# Designing a nanobody against an ArnR1-like winged helix-turn-helix protein

Target, an ArnR1-like winged helix-turn-helix domain-containing protein (possibly a single domain of it): MLLTEFEKTILLSLFILAKGSTRRSVKLELLLSKFPIRHRKMVKQYLEGLVKGGYLSRKGDSFSINNDALKVISNYLVKGPRARL

Starting nanobody: DVQLVESGGGLVQAGGSLRVSCAASGRISDDYAMGWFRQAPGKEREFVAAIFWAVGFTYYADSVKGRFTISRDSAKNTVYLQMNSLKPEDTAVYYCAARRINLFGRFGDGEGSPYWGQGTQVTVSS

Predicted complex (target, then binder):
């Protein structure tokens, strides 16, 4: 399944809040507090899709990234600028 | 804007070690990923290593894993690449790169523009 750029932003944001750990959960309210108010409804909507897509684990109002999310984040790191500047 | 200046390149014998540095002018914040790429003559530029500034998460190309270590010094705004067990195949111009990641939707439409240094030559003699 192809992820949108905003979904990747959510995964990266959760990764940072979880201090790079798949074992640390992030409360929904903490995540939303970091986003501009205009994005918060969309963030909530995308979180459901990310859980369904197998990128996040949900426990109540908390979310954690899993190994599939780590793959997305790792691929982000290897994506470099084009060879020409 | 961020400008990147690499240093520490040079000539080293096979099996030797070398440390290259990349100093950033301007602000490097938690929403940056930084890394190293290299380009040998006649070849395309290839990924070497990267680090997420905020959490210190690192990733390496298979060809350098176990031999190279990327690290950062936040106080000096600098990224390092420690290269051990160097091989002639590691000979290349090494480029530092930085890209701002659109954490928390700060930039609206996506990730920021990438920045490149001018490169530093590493030559590994047999």
């Amino acid at each position: 399944m192809l992820l949108t750029e905003f979904e990747k932003t959510i995964l990266l944001s959760l990764f940072i809040l979880a201090k790079g750990s798949t074992r640390r959960s992030v409360k929904l309210e903490l995540l939303l507090s970091k986003f501009p108010i205009r994005h918060r409804k969309m963030v909530k909507q995308y979180l459901e899709g990310l859980v369904k897509g197998g990128y996040l684990s949900r426990k109540g109002d908390s979310f954690s990234i899993n190994n599939d999310a780590l793959k997305v984040i790792s691929n982000y790191l290897v994506k470099g600028p084009r060879a020409r500047l | 804007d961020v400008q990147l200046v690499e240093s520490g390149g040079g000539l080293v014998q096979a099996g030797g070690s070398l440390r290259v540095s990349c100093a950033a002018s301007g602000r490097i914040s938690d929403d940056y990923a930084m890394g190293w790429f290299r380009q040998a003559p006649g070849k395309e530029r290839e990924f070497v290593a990267a680090i997420f500034w905020a959490v210190g998460f690192t990733y390496y190309a298979d060809s350098v894993k176990g031999r190279f270590t990327i690290s950062r010094d936040s106080a000096k705004n600098t990224v390092y690449l420690q290269m051990n067990s160097l091989k002639p195949e590691d000979t290349a111009v090494y480029y530092c790169a930085a890209r701002r990641i659109n954490l928390f939707g700060r930039f609206g439409d996506g990730e920021g523009s990438p920045y490149w240094g001018q490169g530093t030559q590493v030559t590994v003699s047999s």

The site combines a helical target surface, including L12, F15, I16, I73, Y76 and L77, with loop residues such as F35 and K79 to P81. The nanobody meets it with CDR2, CDR3 and some framework side chains. All structures and binding effects here come from computation, and none is measured.

Each mutant is built on and compared with the incumbent, the best design so far. Numbering runs sequentially along each chain, without an antibody scheme, and every replacement is in the binder.

1. What follows from F to Y at position 52, N to T at 102 and E to V at 111? In CDR2, F52 rests against target L12, F15, I73 and L77. In CDR3, N102 grazes target T9, while E111 hydrogen-bonds to target Y76 and lies near the like-charged E5. Predicted binding is reduced. No reliable complex emerges, and no single replacement can be blamed.

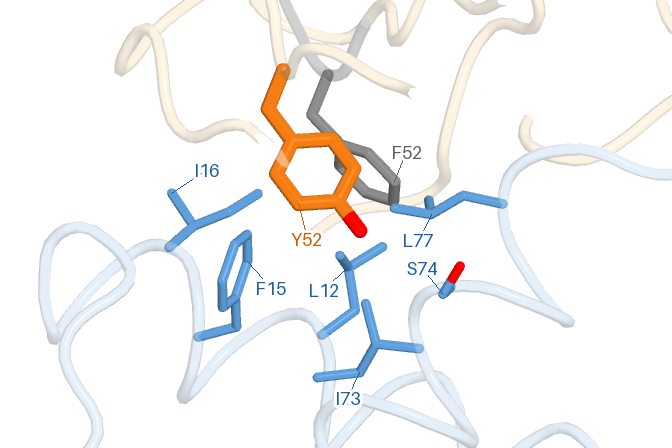
F to Y at position 52 near target L12, F15, I73 and L77, with the old side chain gray, the new one orange and target residues blue. Each close-up shows one of several predicted models, with close polar atoms joined by dashes; the text counts only contacts that most of the models share.

2. Can R to K at position 99 preserve the interface? This CDR3 arginine hydrogen-bonds to the backbone of target K79. Predicted binding is essentially unchanged, and the incumbent stays. K99 lies against target Y76, and binder E111 loses its bond to that tyrosine. Another long, positive side chain apparently serves about as well.

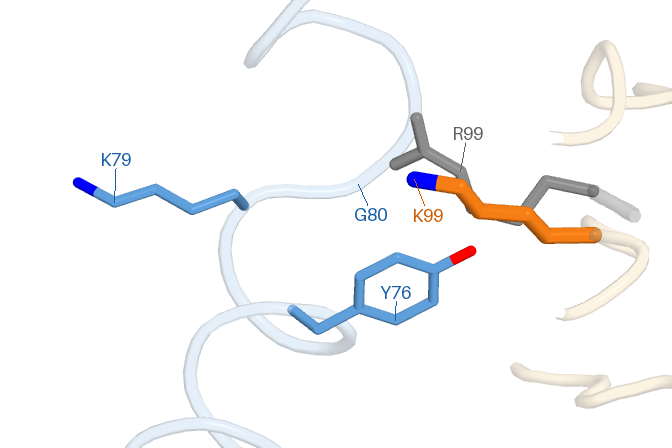
R to K at position 99, with target Y76, K79 and G80.

3. How does the binder respond to F to K at position 52, Y to L at 59 and G to N at 105? F52 occupies its hydrophobic patch, Y59 in CDR2 touches target S74 and V78, and G105 in CDR3 brushes target F6, T9, F35, P36 and H39. Computed binding goes down, with no dependable pose. Burying lysine among nonpolar residues is one plausible cost.

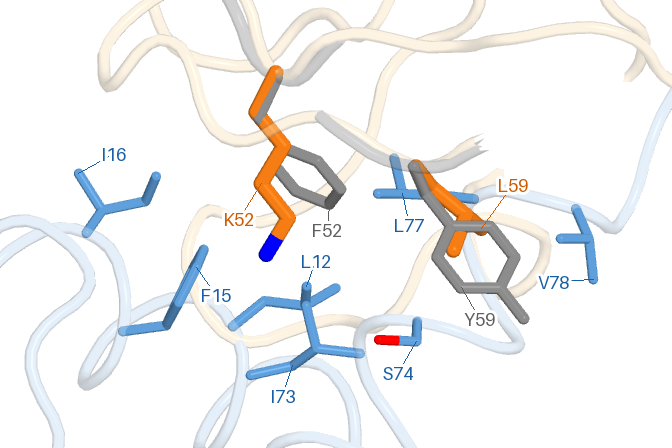
Y to L at position 59 and F to K at 52, overlaid on the incumbent's pose, with target F15, I73, L77 and V78.

4. What does G to V at position 105 do alone? The glycine makes only glancing contacts around target T9 and F35. The calculation disfavors the replacement and finds no convincing complex. A branched side chain may not fit, or the loop may need backbone angles that glycine adopts easily.

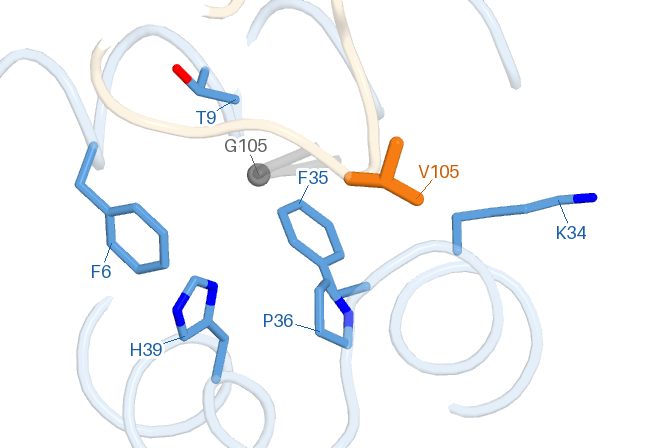
G to V at position 105, with target F6, T9, F35, P36 and H39.

5. What about F to Y at both positions 52 and 57, with E to T at 111? Both phenylalanines touch target F15, and E111 bonds to target Y76. Predicted binding holds about level, so nothing is adopted. Y52 contacts target F15 and I73 and hydrogen-bonds to the I73 backbone, but gives up L12 and L77, possibly an even trade. Y57 keeps target F15, and T111 leans on Y76.

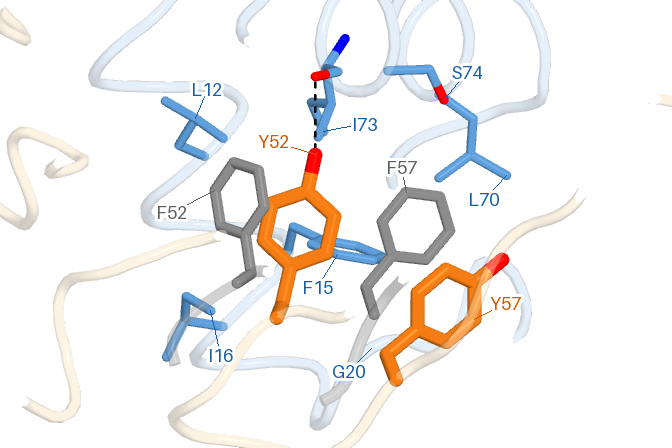
F to Y at positions 52 and 57, with target L12, F15, I73 and S74.

6. Does F to M at position 57 matter? The CDR2 ring sits against target F15. Computed binding barely moves, and the incumbent stands. M57 keeps that contact, suggesting that a ring is optional. Elsewhere, binder R99 gains a bond to the target Y76 backbone while E111 loses its bond to Y76.

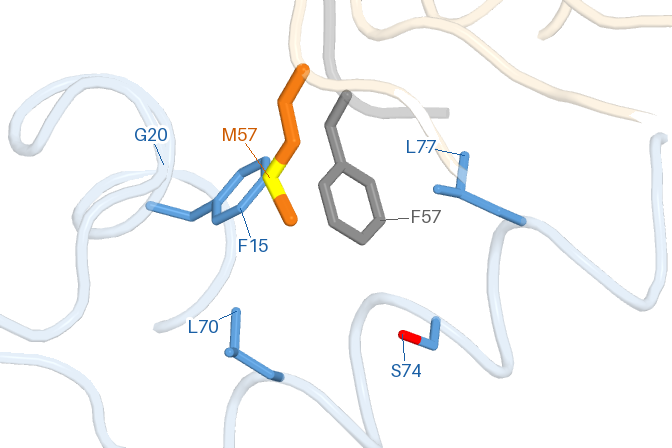
F to M at position 57, with target F15, G20 and L77.

7. How do I to V at position 101, F to R at 104 and G to H at 105 fare in CDR3? I101 contacts target L12 and Y76. F104 nestles among target S13, L17, K34 and F35, its backbone bonded to S13, while G105 skims the surface. The mutant underperforms in silico and lacks a trustworthy pose. Losing the glycine could suffice, and arginine near target K34 may add repulsion.

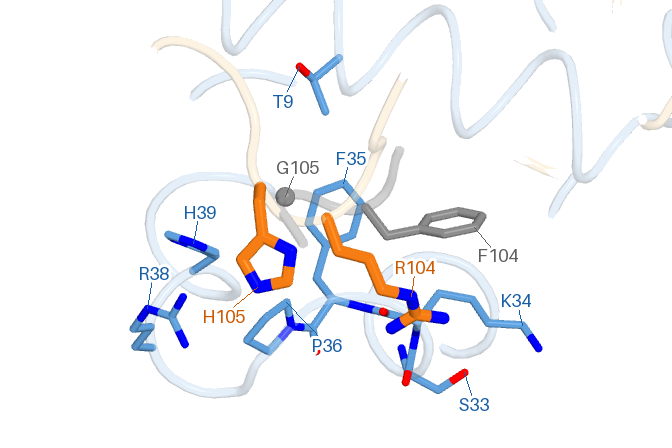
F to R at position 104 and G to H at 105, overlaid on the incumbent's pose, with target K34, F35 and R38.

8. What happens with only N to T at position 102? The asparagine just reaches target T9. Predicted binding is about the same, and N102 stays. The backbones of binder T102, F104 and G105 now hydrogen-bond to target T9, and binder F107 meets target E5. These added contacts bring no evident benefit, but threonine alone seems not to explain the first mutant.

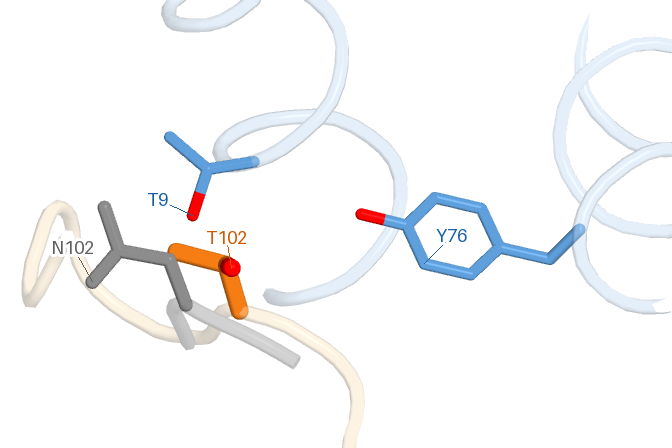
N to T at position 102, with target T9 and Y76.

9. What is the effect of R to G at position 99? The arginine reaches the target K79 backbone. The replacement is computed to be unfavorable, leaving no well-defined complex. Since lysine is tolerated, the position probably needs reach or positive charge, though glycine may also loosen CDR3.

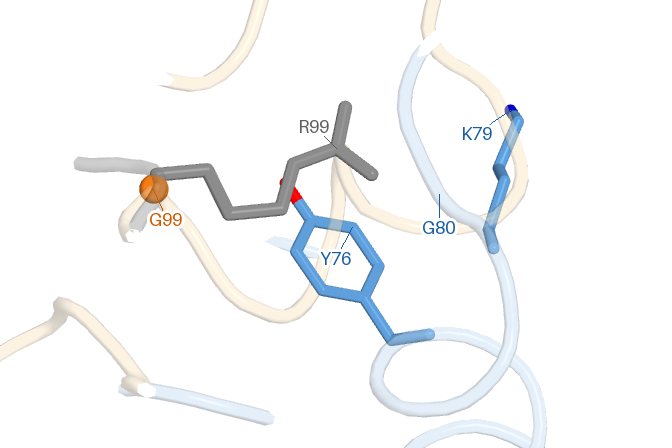
R to G at position 99, overlaid on the incumbent's pose, with target Y76, K79 and G80.

10. Where do F to I at position 57, F to M at 104 and G to N at 105 lead? F57 touches target F15, F104 lies by target L17 and F35, and G105 passes close to F35. Computed binding drops, and the placement is uncertain. This fits a need for glycine at 105, although the other replacements may contribute.

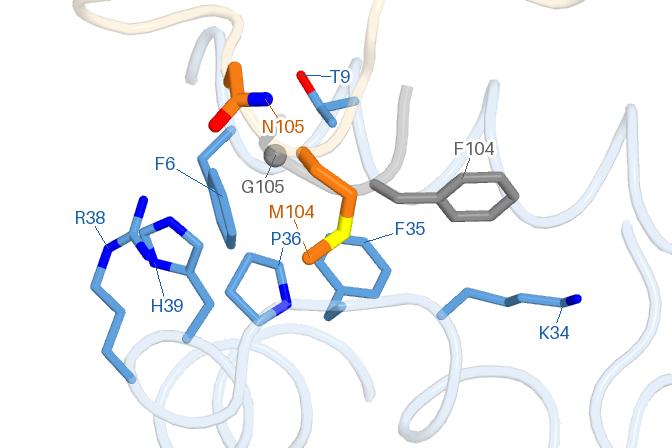
F to M at position 104 and G to N at 105, overlaid on the incumbent's pose, with target T9, K34 and F35.

11. What comes of I to M at position 101, N to Y at 102 and G to V at 105? I101 meets target L12 and Y76, and the other two lightly touch target T9. The mutant is disfavored by the calculation, without a credible pose. V105 is already unfavorable alone, so little can be inferred about its companions.

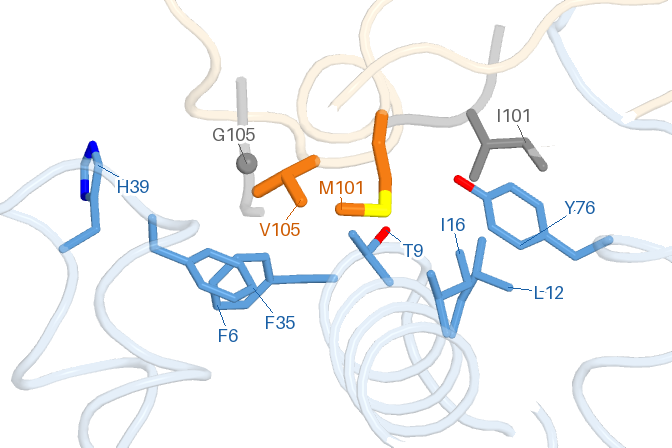
G to V at position 105 and I to M at 101, with target T9, L12, F35 and Y76.

12. How about F to I at position 57, L to V at 103 and F to L at 104? F57 contacts target F15, L103 in CDR3 covers target L12 and I16, and F104 adjoins target L17 and F35. Predicted binding is reduced, and no reliable arrangement appears. All three remain hydrophobic but shrink, so size and shape may matter as well.

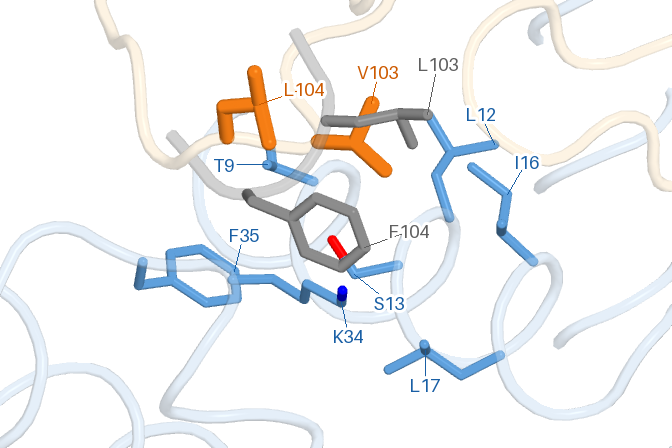
F to L at position 104 and L to V at 103, with target L12, I16, L17 and F35.

13. What results from F to L at position 57, Y to L at 59 and F to Y at 104? The old rings touch target F15, target S74 and V78, and the target S13, L17, K34 and F35 cluster, respectively. Predicted binding is improved, making this the incumbent. The pose shifts: L57 contacts target F15, I16 and K19, and L59 reaches target F15, L70, I73 and S74. Y104 keeps its contacts except F35, while binder A50 and F52 leave target L77. The leucines may seat CDR2 better, but their effect is not isolated.

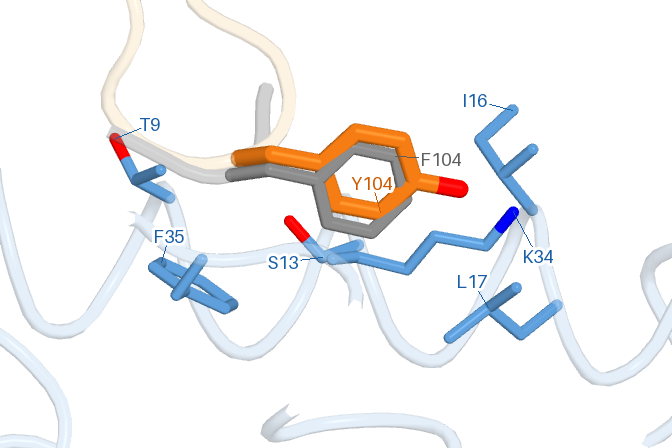
F to Y at position 104, with target S13, L17, K34 and F35.

14. What do F to M at position 52, Y to N at 104 and D to K at 109 bring? F52 now touches target L12, F15 and I16, Y104 meets target S13, L17 and K34, and D109 in CDR3 has no consistent partner. Computed binding falls sharply, with no dependable complex. Removing two interface rings is a likely cause, though the charge reversal could contribute.

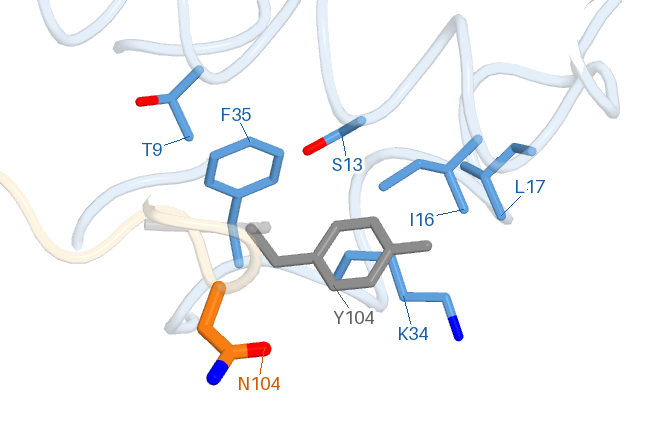
Y to N at position 104, with target S13, L17 and K34.

15. How does the calculation treat F to W at position 52, Y to F at 104 and S to Y at 113? F52 and Y104 hold the contacts just described, and S113 in CDR3 scarcely reaches target R84. The mutant greatly outperforms the incumbent in silico and replaces it. In a shifted pose, W52 spans target L12, F15, I16 and L77, while F104 adds target I16 and F35. Y113 lies against target L77 and K79, hydrogen-bonds to the L77 backbone, and forms a backbone-to-backbone bond with G80. Broader aromatic coverage probably helps, though the credit cannot be divided.

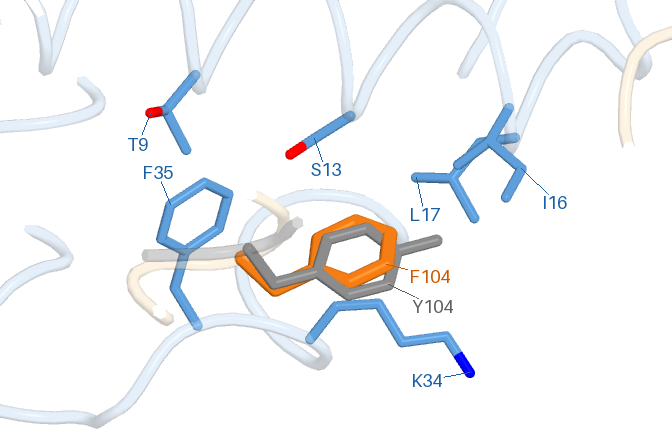
Y to F at position 104, with target S13, I16, L17 and F35.

16. What follows from L to D at position 57, F to M at 107 and G to F at 110? L57 now only brushes target F15, I73 and L77. In CDR3, F107 rests on target E5 and F6, and G110 grazes target R82. Predicted binding is greatly reduced, and no convincing pose remains. Charge beside a nonpolar patch, a lost ring or a crowded loop could each be responsible.

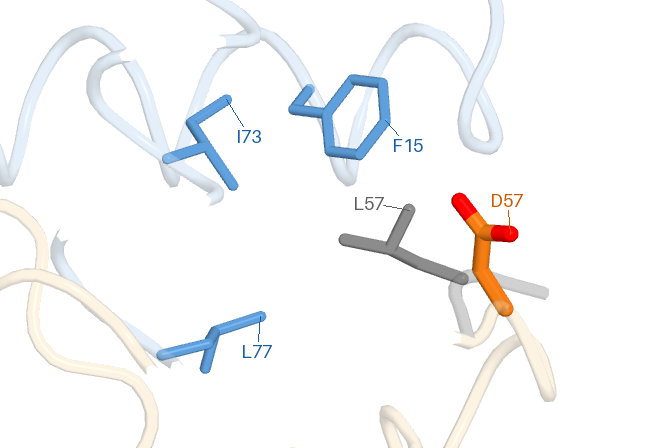
L to D at position 57, overlaid on the incumbent's pose, with target F15, I73 and L77.

17. What does P to A at position 114 do? This CDR3 proline sits against target R82. Computed binding goes up, and the mutant becomes the incumbent. A114 hardly touches target R82, but binder R99 gains a bond to the target Y76 backbone, and the binder N102 and F104 backbones bond to target T9. Binder Y113 and W116 lose their links to target G80. Removing proline's constraint may let the loop settle better.

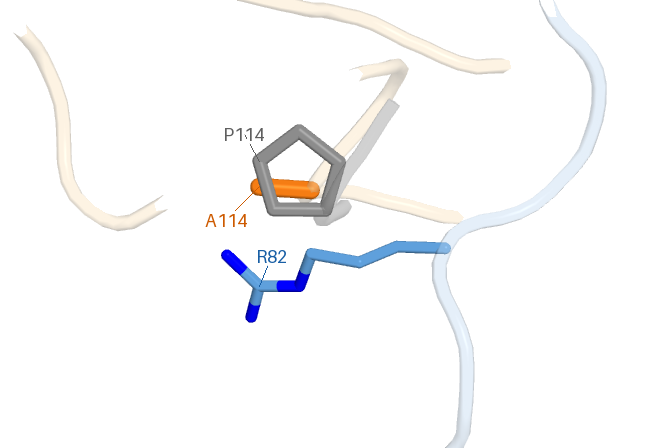
P to A at position 114, with target R82.

18. How do A to E at position 54, R to G at 100 and D to W at 109 fare? A54 in CDR2 touches target I16, while R100 and D109 in CDR3 skim target Y76 and R82, respectively. The combination is computed to be strongly unfavorable and yields no reliable complex. Glutamate may suit I16 poorly, or CDR3 may change shape; the contacts cannot settle which.

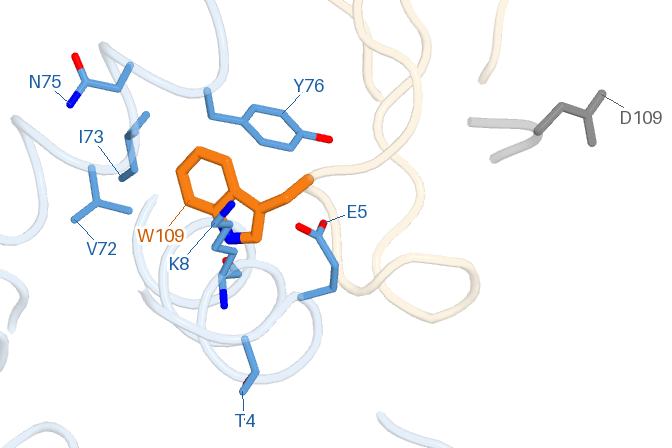
D to W at position 109, overlaid on the incumbent's pose, with target E5, K8, N75 and Y76.

The best design is mutant 17, which differs from the start by W52, L57, L59, Y113 and A114. Its interface is confidently modelled, and its predicted binding is far better than the starting nanobody's.

Its sequence: DVQLVESGGGLVQAGGSLRVSCAASGRISDDYAMGWFRQAPGKEREFVAAIWWAVGLTLYADSVKGRFTISRDSAKNTVYLQMNSLKPEDTAVYYCAARRINLFGRFGDGEGYAYWGQGTQVTVSS

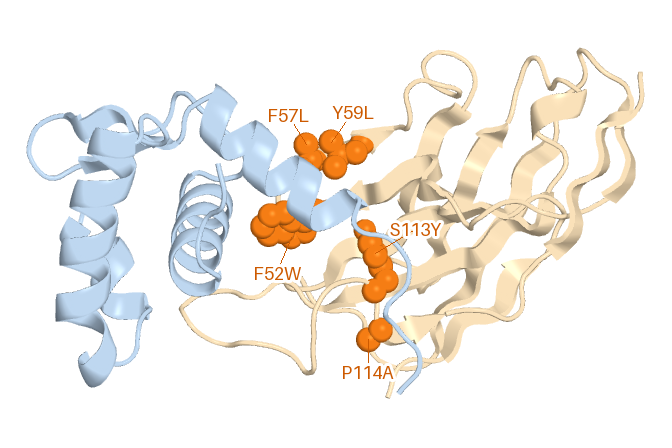
The final complex, with the target pale blue, the binder pale orange and side chains that differ from the start as orange spheres.

The predictions favor broad hydrophobic coverage of target L12, F15, I16 and L77. Binder W52 spans that patch, flanked by nonpolar A54, V55, L59, I101 and L103, while position 57 accepts several largely nonpolar side chains. They also favor aromatic rings at binder 104, beside target L17 and F35, and at 113, against target L77, although these preferences come from combined replacements. Binder F107 covers target F6, and framework F37, R45, F47 and W116 meet target V78 to P81.

Around this core, the calculations prefer a long, positive side chain at binder 99 near target Y76, glycine at 105 in the stretch whose backbone bonds to target T9, and alanine over proline at 114. The clearest things to avoid are valine at 105 and glycine at 99. Less certainly, the predictions discourage other side chains at 105, loss of the rings at 52 and 104, and new charges against the hydrophobic patch.